Q: A tryptophan sits beside an arginine at the edge of a largely helical site on a DUF4913 domain-containing protein from Nocardia. How does a 64-residue minibinder meet that site?

The target: MNEQRVDAEVDRQLKKRQSEIVAQKLDEAFEADPQLIADIEALAARTVKDKLAELTAAAAATPAPRYAHVVEWVNDYLSVVYWRDVAGVDSGHCWCAQWWRHEEAVERLTPLFQRWMQLEATAEGMLTWWALADHHMRRLLAKDGPFSRCIPTKHYAGPDAAGLPCMDPAEEGTPT

The starting binder: LSAGFNFTRRQLERLIEIFLDEFERVYREYRRAKARGEDIRVYRLQLDVLSEIIKELRRQRRRR

In silico complex, binder last:
Amino acid sequence: MNEQRVDAEVDRQLKKRQSEIVAQKLDEAFEADPQLIADIEALAARTVKDKLAELTAAAAATPAPRYAHVVEWVNDYLSVVYWRDVAGVDSGHCWCAQWWRHEEAVERLTPLFQRWMQLEATAEGMLTWWALADHHMRRLLAKDGPFSRCIPTKHYAGPDAAGLPCMDPAEEGTPT
Amino acid sequence: LSAGFNFTRRQLERLIEIFLDEFERVYREYRRAKARGEDIRVYRLQLDVLSEIIKELRRQRRRR
Repeated sequence: MNEQRVDAEVDRQLKKRQSEIVAQKLDEAFEADPQLIADIEALAARTVKDKLAELTAAAAATPAPRYAHVVEWVNDYLSVVYWRDVAGVDSGHCWCAQWWRHEEAVERLTPLFQRWMQLEATAEGMLTWWALADHHMRRLLAKDGPFSRCIPTKHYAGPDAAGLPCMDPAEEGTPT
Repeated sequence: LSAGFNFTRRQLERLIEIFLDEFERVYREYRRAKARGEDIRVYRLQLDVLSEIIKELRRQRRRR
């Protein structure tokens, strides 16, 4: 099969669907600014092309994964096997049902899921994986962790998402 | 890789929220389709693409 023809056809289908989503959301949130829309479409097109190359290679090599996305894996697997009391008055744990809205949670749980997929078939692999899971889940569930301002069943928009204050070493005196 | 975007930090925060809301909508549709035994391939791709867009928008916001 011609790899370029396959890429072009799939890219056309994905670009069409993605453009529909982007245009609808941009009309709702920002006035129709042709340059703003064009910039978002360019980002989406580059992302689709890169993702398509990854998916084409993966499809040739392996069966479809049991979980479509890390969000499904957390909701259906991790939340069950790593259950903690997050609702009790004295639970000692914080959680957010919309955890994917927290960047730290996505950054930790995405590679944890990818590692699970590599390790889950053997007992030795799962013992290795539990050590990693314990490390990351302890930090996520901590009272001072990324979920500290949420209740377990509802995400509250966090305070300033600017991150830790930083100064640029090259631009001393510029507030961050 | 130069992004070439002229989004302000406020615009980036708003865009991230918009795409997170869309991710939630698509995820609900995926779960309903899966429960009915329908074809889920489009939804899997949509979720992956939305995740990559959000990741890039978050990266751009960190630069601001």

A: It lays two helices and a leading loop across it, with the first helix reaching that pair, the target's Trp100 and Arg101. Every structure and effect here comes from prediction, with no binding measured. The best design so far serves as the baseline for each variant.

Q: What happens with asparagine in place of the binder's Glu24 and aspartate in place of its Leu45?

A: Predicted affinity is lower. Glu24 hydrogen-bonds to the target's Gln98 and Trp100 and pairs with its Arg101, while Leu45 rests on the target's Leu14. The changes remove a charge from one site and put one beside a hydrophobic partner at the other, but the variant's placement is too uncertain to blame either.

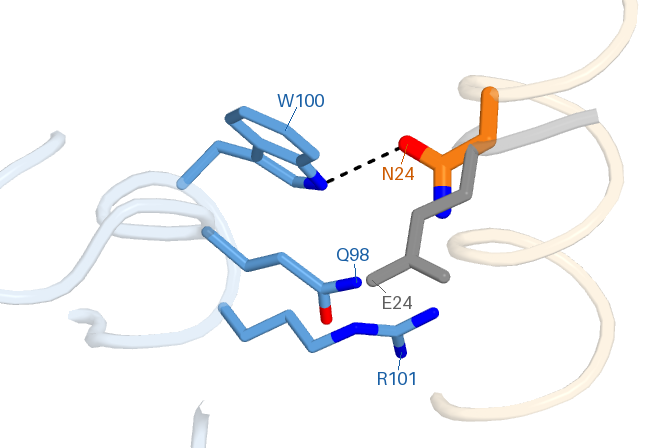
Asparagine in place of Glu24 near the target's Gln98, Trp100 and Arg101, with the old side chain gray, the new orange and target residues blue. These views use one predicted model apiece and draw its polar contacts as dashes; only those that persist from model to model count as bonds in the text.

Q: And isoleucine in place of Glu22, histidine of Phe23, tyrosine of Glu24 and lysine of Tyr27?

A: Computed binding goes down sharply, and no reliable pose emerges. The first helix gives up acids that pair with the target's Lys25 and Arg101, and both rings covering the target's Val71 are replaced.

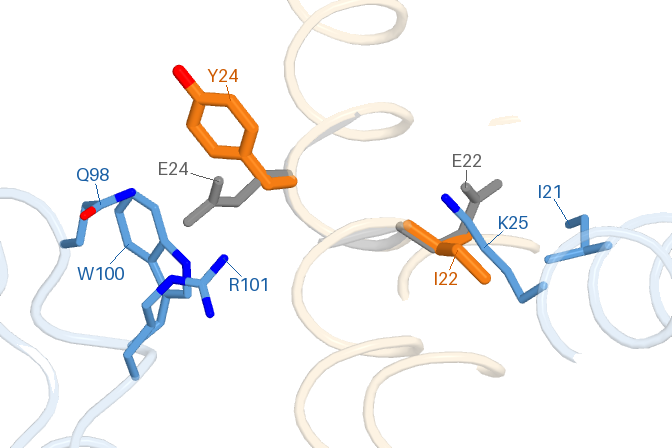
Isoleucine in place of Glu22 and tyrosine of Glu24, overlaid on the baseline pose near the target's Lys25, Trp100 and Arg101.

Q: Tyrosine in place of Leu20, with glutamate in place of Leu47?

A: This is predicted to bind worse. Leu20 leans on the target's Arg101, and Leu47 grazes its His69. Added bulk or charge may be responsible, though the new contacts are uncertain.

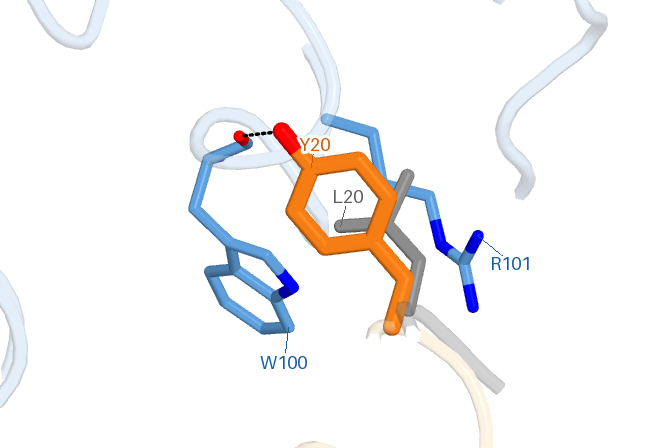
Tyrosine in place of Leu20, by the target's Trp100 and Arg101.

Q: What about tyrosine in place of Ile18, glutamate of Asp21, serine of Leu45 and phenylalanine of Gln46?

A: The set is predicted to be tolerated, with no real gain, so the baseline stays. Tyr18 hydrogen-bonds to the target backbone at Lys25 and Leu26, and Phe46 spreads over the target's Arg17, Gln18 and Ile21. Glu21, however, loses the salt bridge to the target's Arg101. Gains and losses may cancel.

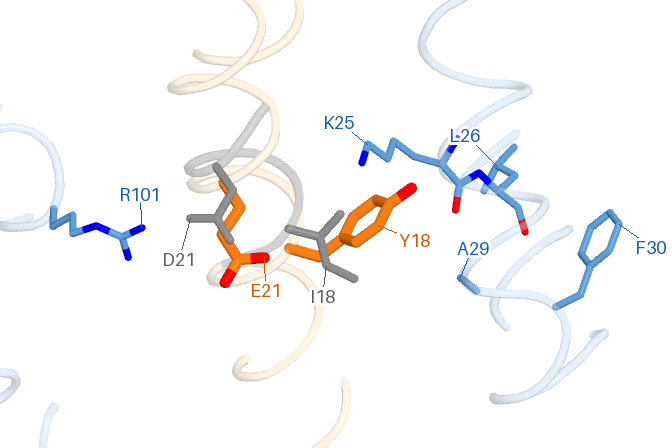
Tyrosine in place of Ile18 and glutamate of Asp21, with the target's Lys25, Leu26 and Arg101.

Q: Tyrosine in place of Arg14, asparagine of Phe23, arginine of Lys34 and glutamate of Arg58?

A: Predicted affinity is far lower, with no dependable pose. Asparagine cannot match the ring that covers the target's His69 and Val71, and Glu58 would put an acid near the target's Glu103. Both are plausible causes.

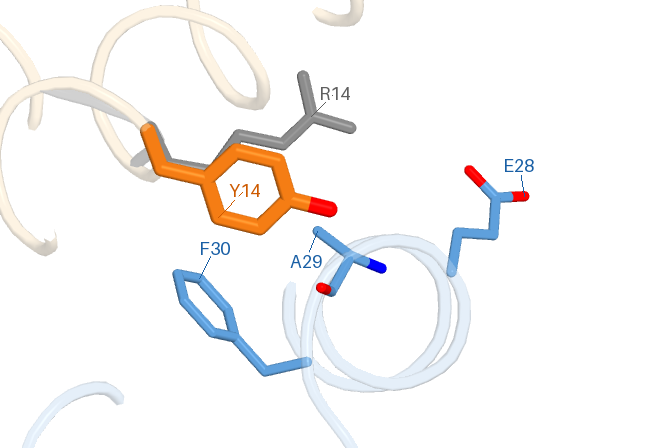
Tyrosine in place of Arg14, overlaid on the baseline pose by the target's Ala29 and Phe30.

Q: Histidine in place of Glu24, and tyrosine in place of Asp48?

A: Computed binding goes down. Acids beside the target's Arg101 and Lys51 both become rings, which may weaken charge attraction, but the model cannot place this variant with confidence.

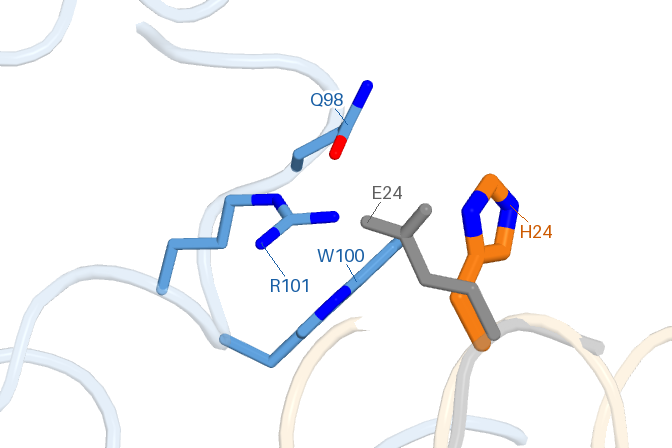
Histidine in place of Glu24, near the target's Gln98, Trp100 and Arg101.

Q: Asparagine in place of Phe5, and glutamate in place of Leu20?

A: Predicted affinity is about level, and neither change is kept. In the loop, the ring's packing on the target's Asp39 and Leu43 shrinks to a brush with Asp39. Glu20 adds a salt bridge to the target's Arg101, while nearby hydrogen bonds from the binder's Glu24 and Arg58 disappear.

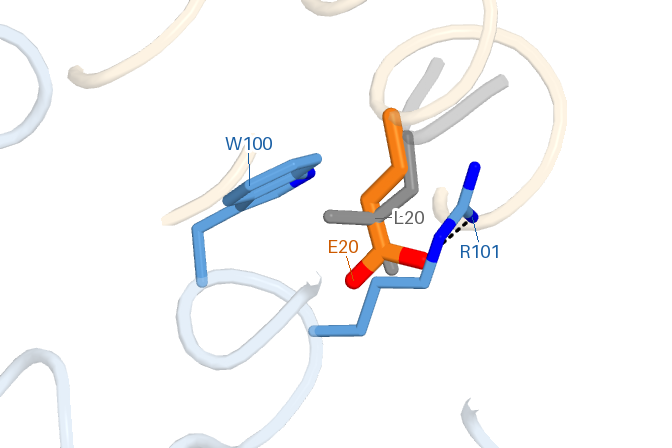
Glutamate in place of Leu20, beside the target's Trp100 and Arg101.

Q: Arginine in place of Phe5, and phenylalanine in place of Arg41?

A: The pair is predicted to bind better and becomes the baseline. Arg5 stays against the target's Asp39, a suitable neighbor for a positive charge. Arg41 has no steady partner, whereas Phe41 settles on the target's Leu52 and Leu55, and the binder's Leu45 also reaches Leu52. Covering those leucines is a likely benefit, though neither change appears alone.

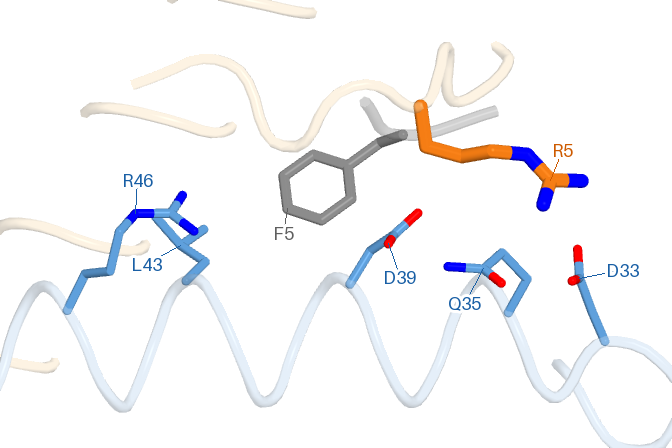
Arginine in place of Phe5, with the target's Asp39 and Leu43.

Q: Serine in place of Ala35, and tryptophan in place of Val42?

A: Computed binding hardly moves, so the baseline stands. Position 35 has no lasting target contact either way. Trp42 trades valine's contact with the target's Gln13 for its Val10 and Leu14, apparently an even exchange.

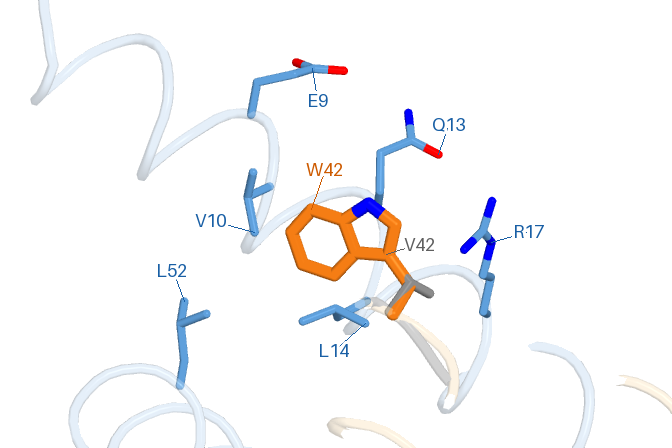
Tryptophan in place of Val42, near the target's Val10, Gln13 and Leu14.

Q: Tyrosine in place of both Glu24 and Arg58?

A: That is predicted to be very damaging, and the pose becomes uncertain. Arg58 hydrogen-bonds to the target backbone at Trp100 and Arg101, where Glu24 also engages. Two bulky rings may fit this polar corner poorly.

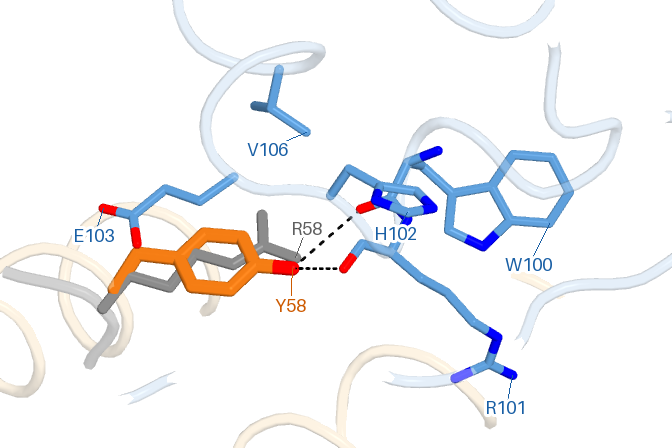
Tyrosine in place of Arg58, by the target's Trp100, Arg101 and Glu103.

Q: Histidine in place of Lys34, phenylalanine of Tyr43, tyrosine of Arg44 and isoleucine of Leu47?

A: This is predicted to bind much worse. Lys34 pairs with the target's Glu72, Arg44 lies on its Pro65 and Ala68, and Leu47 meets its His69. With no trustworthy pose, it is unclear which change matters.

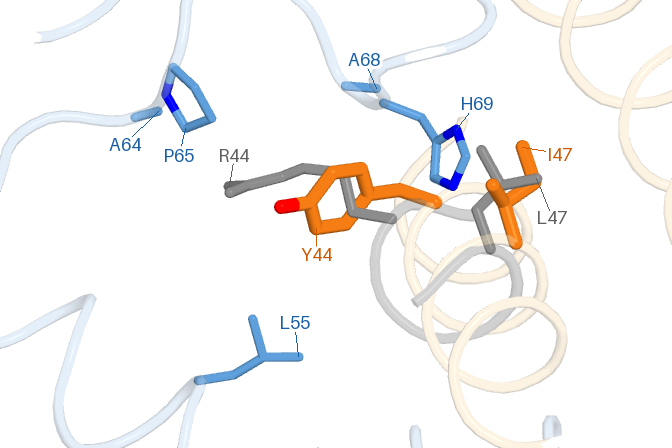
Tyrosine in place of Arg44 and isoleucine of Leu47, near the target's Pro65, Ala68 and His69.

Q: Lysine in place of Arg5, and glutamate in place of Tyr27?

A: Computed binding goes down steeply, leaving no clear pose. Lysine preserves the loop's charge, so suspicion falls on Glu27. Tyrosine covers the target's Val71 and Glu72 and hydrogen-bonds to its Asn75; glutamate would lose the ring and face a like charge.

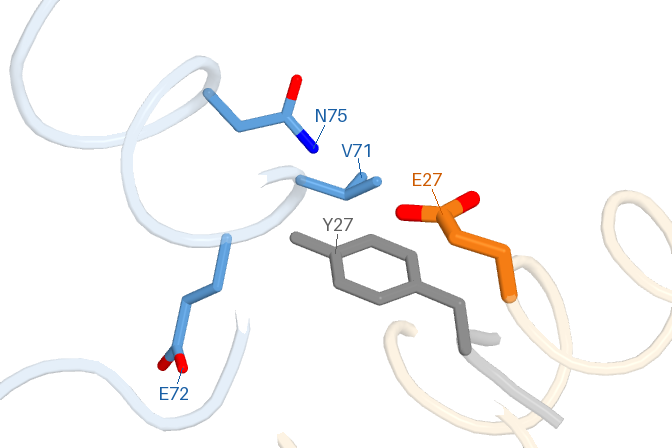
Glutamate in place of Tyr27, with the target's Val71, Glu72 and Asn75.

Q: Aspartate in place of Glu22, serine of Ala35, tryptophan of Val42 and valine of Ile54?

A: Predicted affinity is higher, and all four carry forward. Asp22 touches the target's Val22, where glutamate in this baseline has no stable contact. Trp42 lies on the target's Glu9 and Val10, while Ser35 and Val54 have no steady target partners. Since Ser35 and Trp42 are neutral as a pair, the gain probably involves Asp22 or Val54.

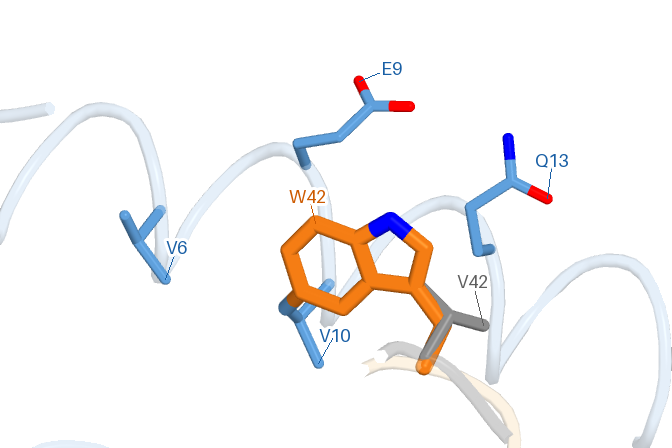
Tryptophan in place of Val42, beside the target's Glu9, Val10 and Gln13.

Q: Valine in place of Phe41, and phenylalanine in place of Glu56?

A: The variant is predicted to bind worse. Phe56 extends glutamate's contact with the target's Leu43 to its Leu36, Asp39 and Ile40, but the binder's Phe7, Gln11 and Leu15 lose contacts there. Val41 leaves the target's Leu52 and only skims its Leu55. Both displaced neighbors and exposed leucines could contribute.

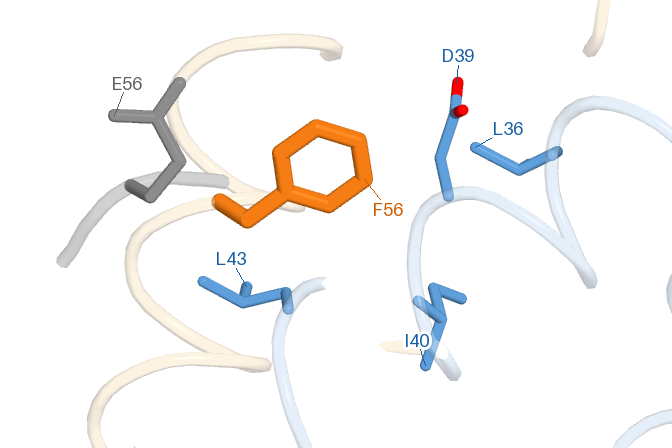
Phenylalanine in place of Glu56, among the target's Leu36, Asp39, Ile40 and Leu43.

Q: Aspartate in place of Arg9, tryptophan of Phe23, and glutamine of both Glu29 and Asp48?

A: Predicted affinity is much lower. Trp23 adds a hydrogen bond to the target's His69, and Gln48 reaches its Leu55. But Arg9's hydrogen bond to the target backbone at Ala161 goes, as does Glu29's salt bridge with the target's Arg17. Those losses may outweigh the additions.

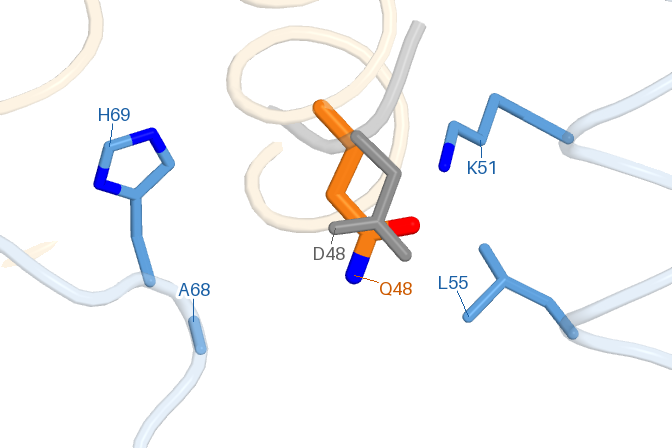
Glutamine in place of Asp48, near the target's Lys51 and Leu55.

Q: Proline in place of Glu24, and alanine in place of Val49?

A: These are predicted to be advantageous and form the new baseline. Pro24 gives up all of glutamate's contacts, so those are evidently dispensable here. Ala49 keeps the target's Val48 but leaves its Thr47 and Lys51. Meanwhile the binder's Ile18 gains the target's Val22 and Leu26, and Phe19 gains the target's Ala44. The smaller residue, or a helix bent by proline, may allow closer seating.

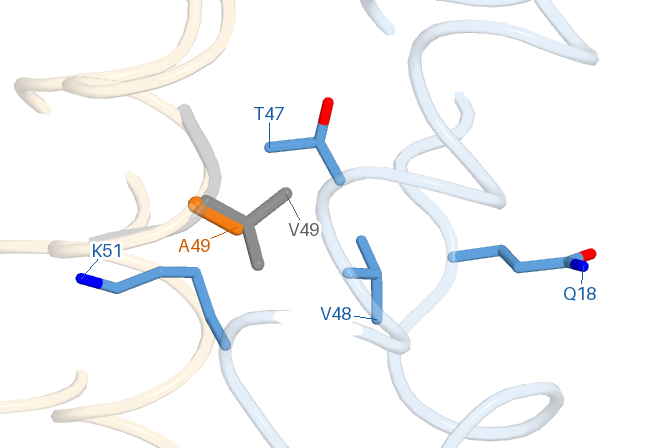
Alanine in place of Val49, with the target's Thr47, Val48 and Lys51.

Q: Methionine in place of Gln11, and valine in place of Ala49?

A: Computed binding goes down a long way. Met11 leaves the target's Phe30 and scarcely reaches its Leu36. Val49 touches more of the target, yet the binder's Ile18 and Phe19 both lose the target's Val22, and Ile18 loses Leu26 too. Valine may prop the surfaces apart, though methionine could share the blame.

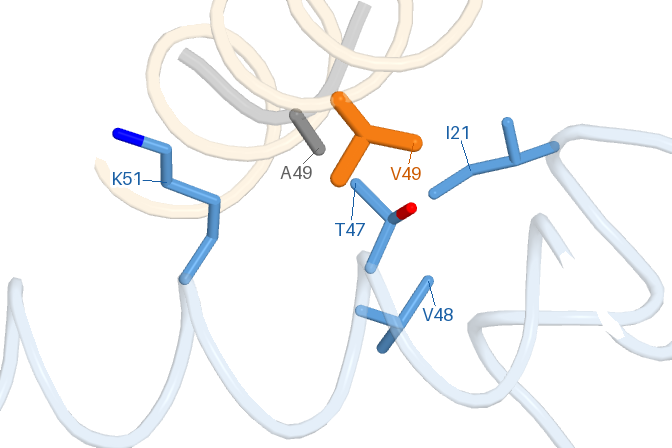
Valine in place of Ala49, by the target's Ile21, Thr47 and Val48.

Q: Phenylalanine in place of Leu20, proline of both Lys34 and Leu47, and isoleucine of Arg62?

A: These are predicted to be severely damaging, with no settled pose. The side chains pairing with the target's Glu72 and Glu103 from positions 34 and 62 vanish, and the prolines may distort both helices.

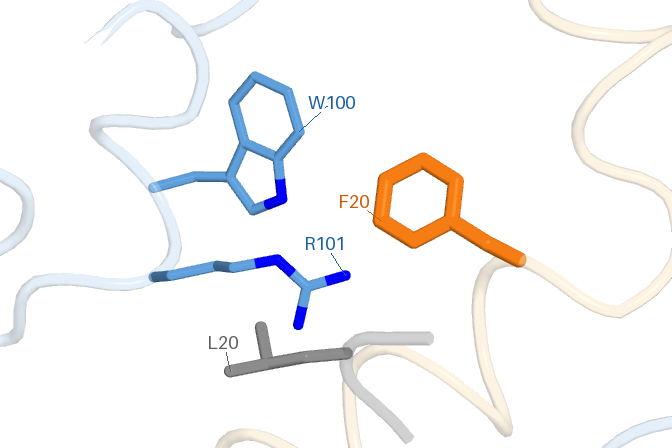
Phenylalanine in place of Leu20, overlaid on the baseline pose near the target's Trp100 and Arg101.

Q: Tyrosine in place of Phe19, arginine of Lys34, threonine of Asp48 and leucine of Arg61?

A: Predicted affinity is lower. Arg34 adds a salt bridge to the target's Asp76, but Leu61 forfeits the one to its Glu103. Thr48 still meets the target's Lys51. Tyr19 loses the target's Ala44, perhaps because a hydroxyl suits that hydrophobic patch poorly.

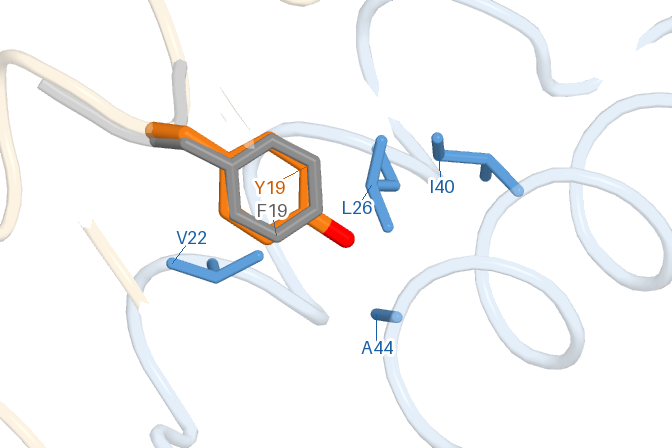
Tyrosine in place of Phe19, among the target's Val22, Ile40 and Ala44.

Q: Which design is best overall?

A: The baseline carrying Arg5, Asp22, Pro24, Ser35, Phe41, Trp42, Ala49 and Val54. It has a confidently modelled interface and is predicted to bind far better than the start.

Its sequence: LSAGRNFTRRQLERLIEIFLDDFPRVYREYRRAKSRGEDIFWYRLQLDALSEIVKELRRQRRRR

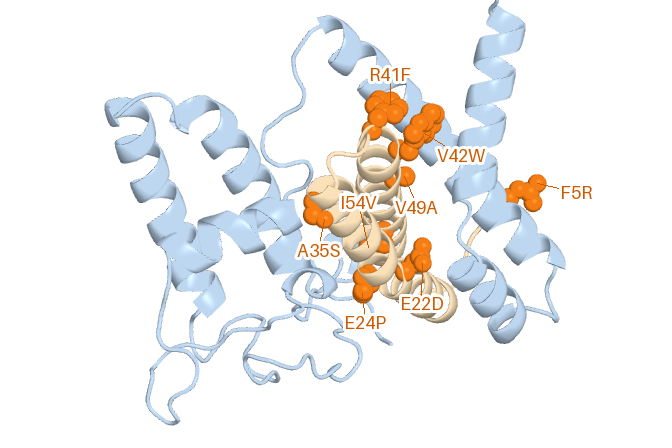
The whole final complex, with the target pale blue, the binder pale orange and side chains that differ from the start as orange spheres.

Q: What does this target want from a binder?

A: The predictions favor hydrophobic side chains at binder positions 15, 18 and 19 against the target's Val22, Leu26, Phe30 and Ile40, with a small residue at 49. They favor phenylalanine at 41 over the target's Leu52 and Leu55, and aromatic rings at 23 and 27 over its Val71. Around that packing, binder Asp21 pairs with the target's Lys25 and Arg101, while positive residues at 31, 34, 61 and 62 meet the target's Glu72, Asp76 and Glu103.

Since changes always come in groups, single positions remain inferences. The predictions argue against acids facing the target's Glu72 or Glu103, rings at binder position 24, and bulk that gains local contacts while displacing its neighbors.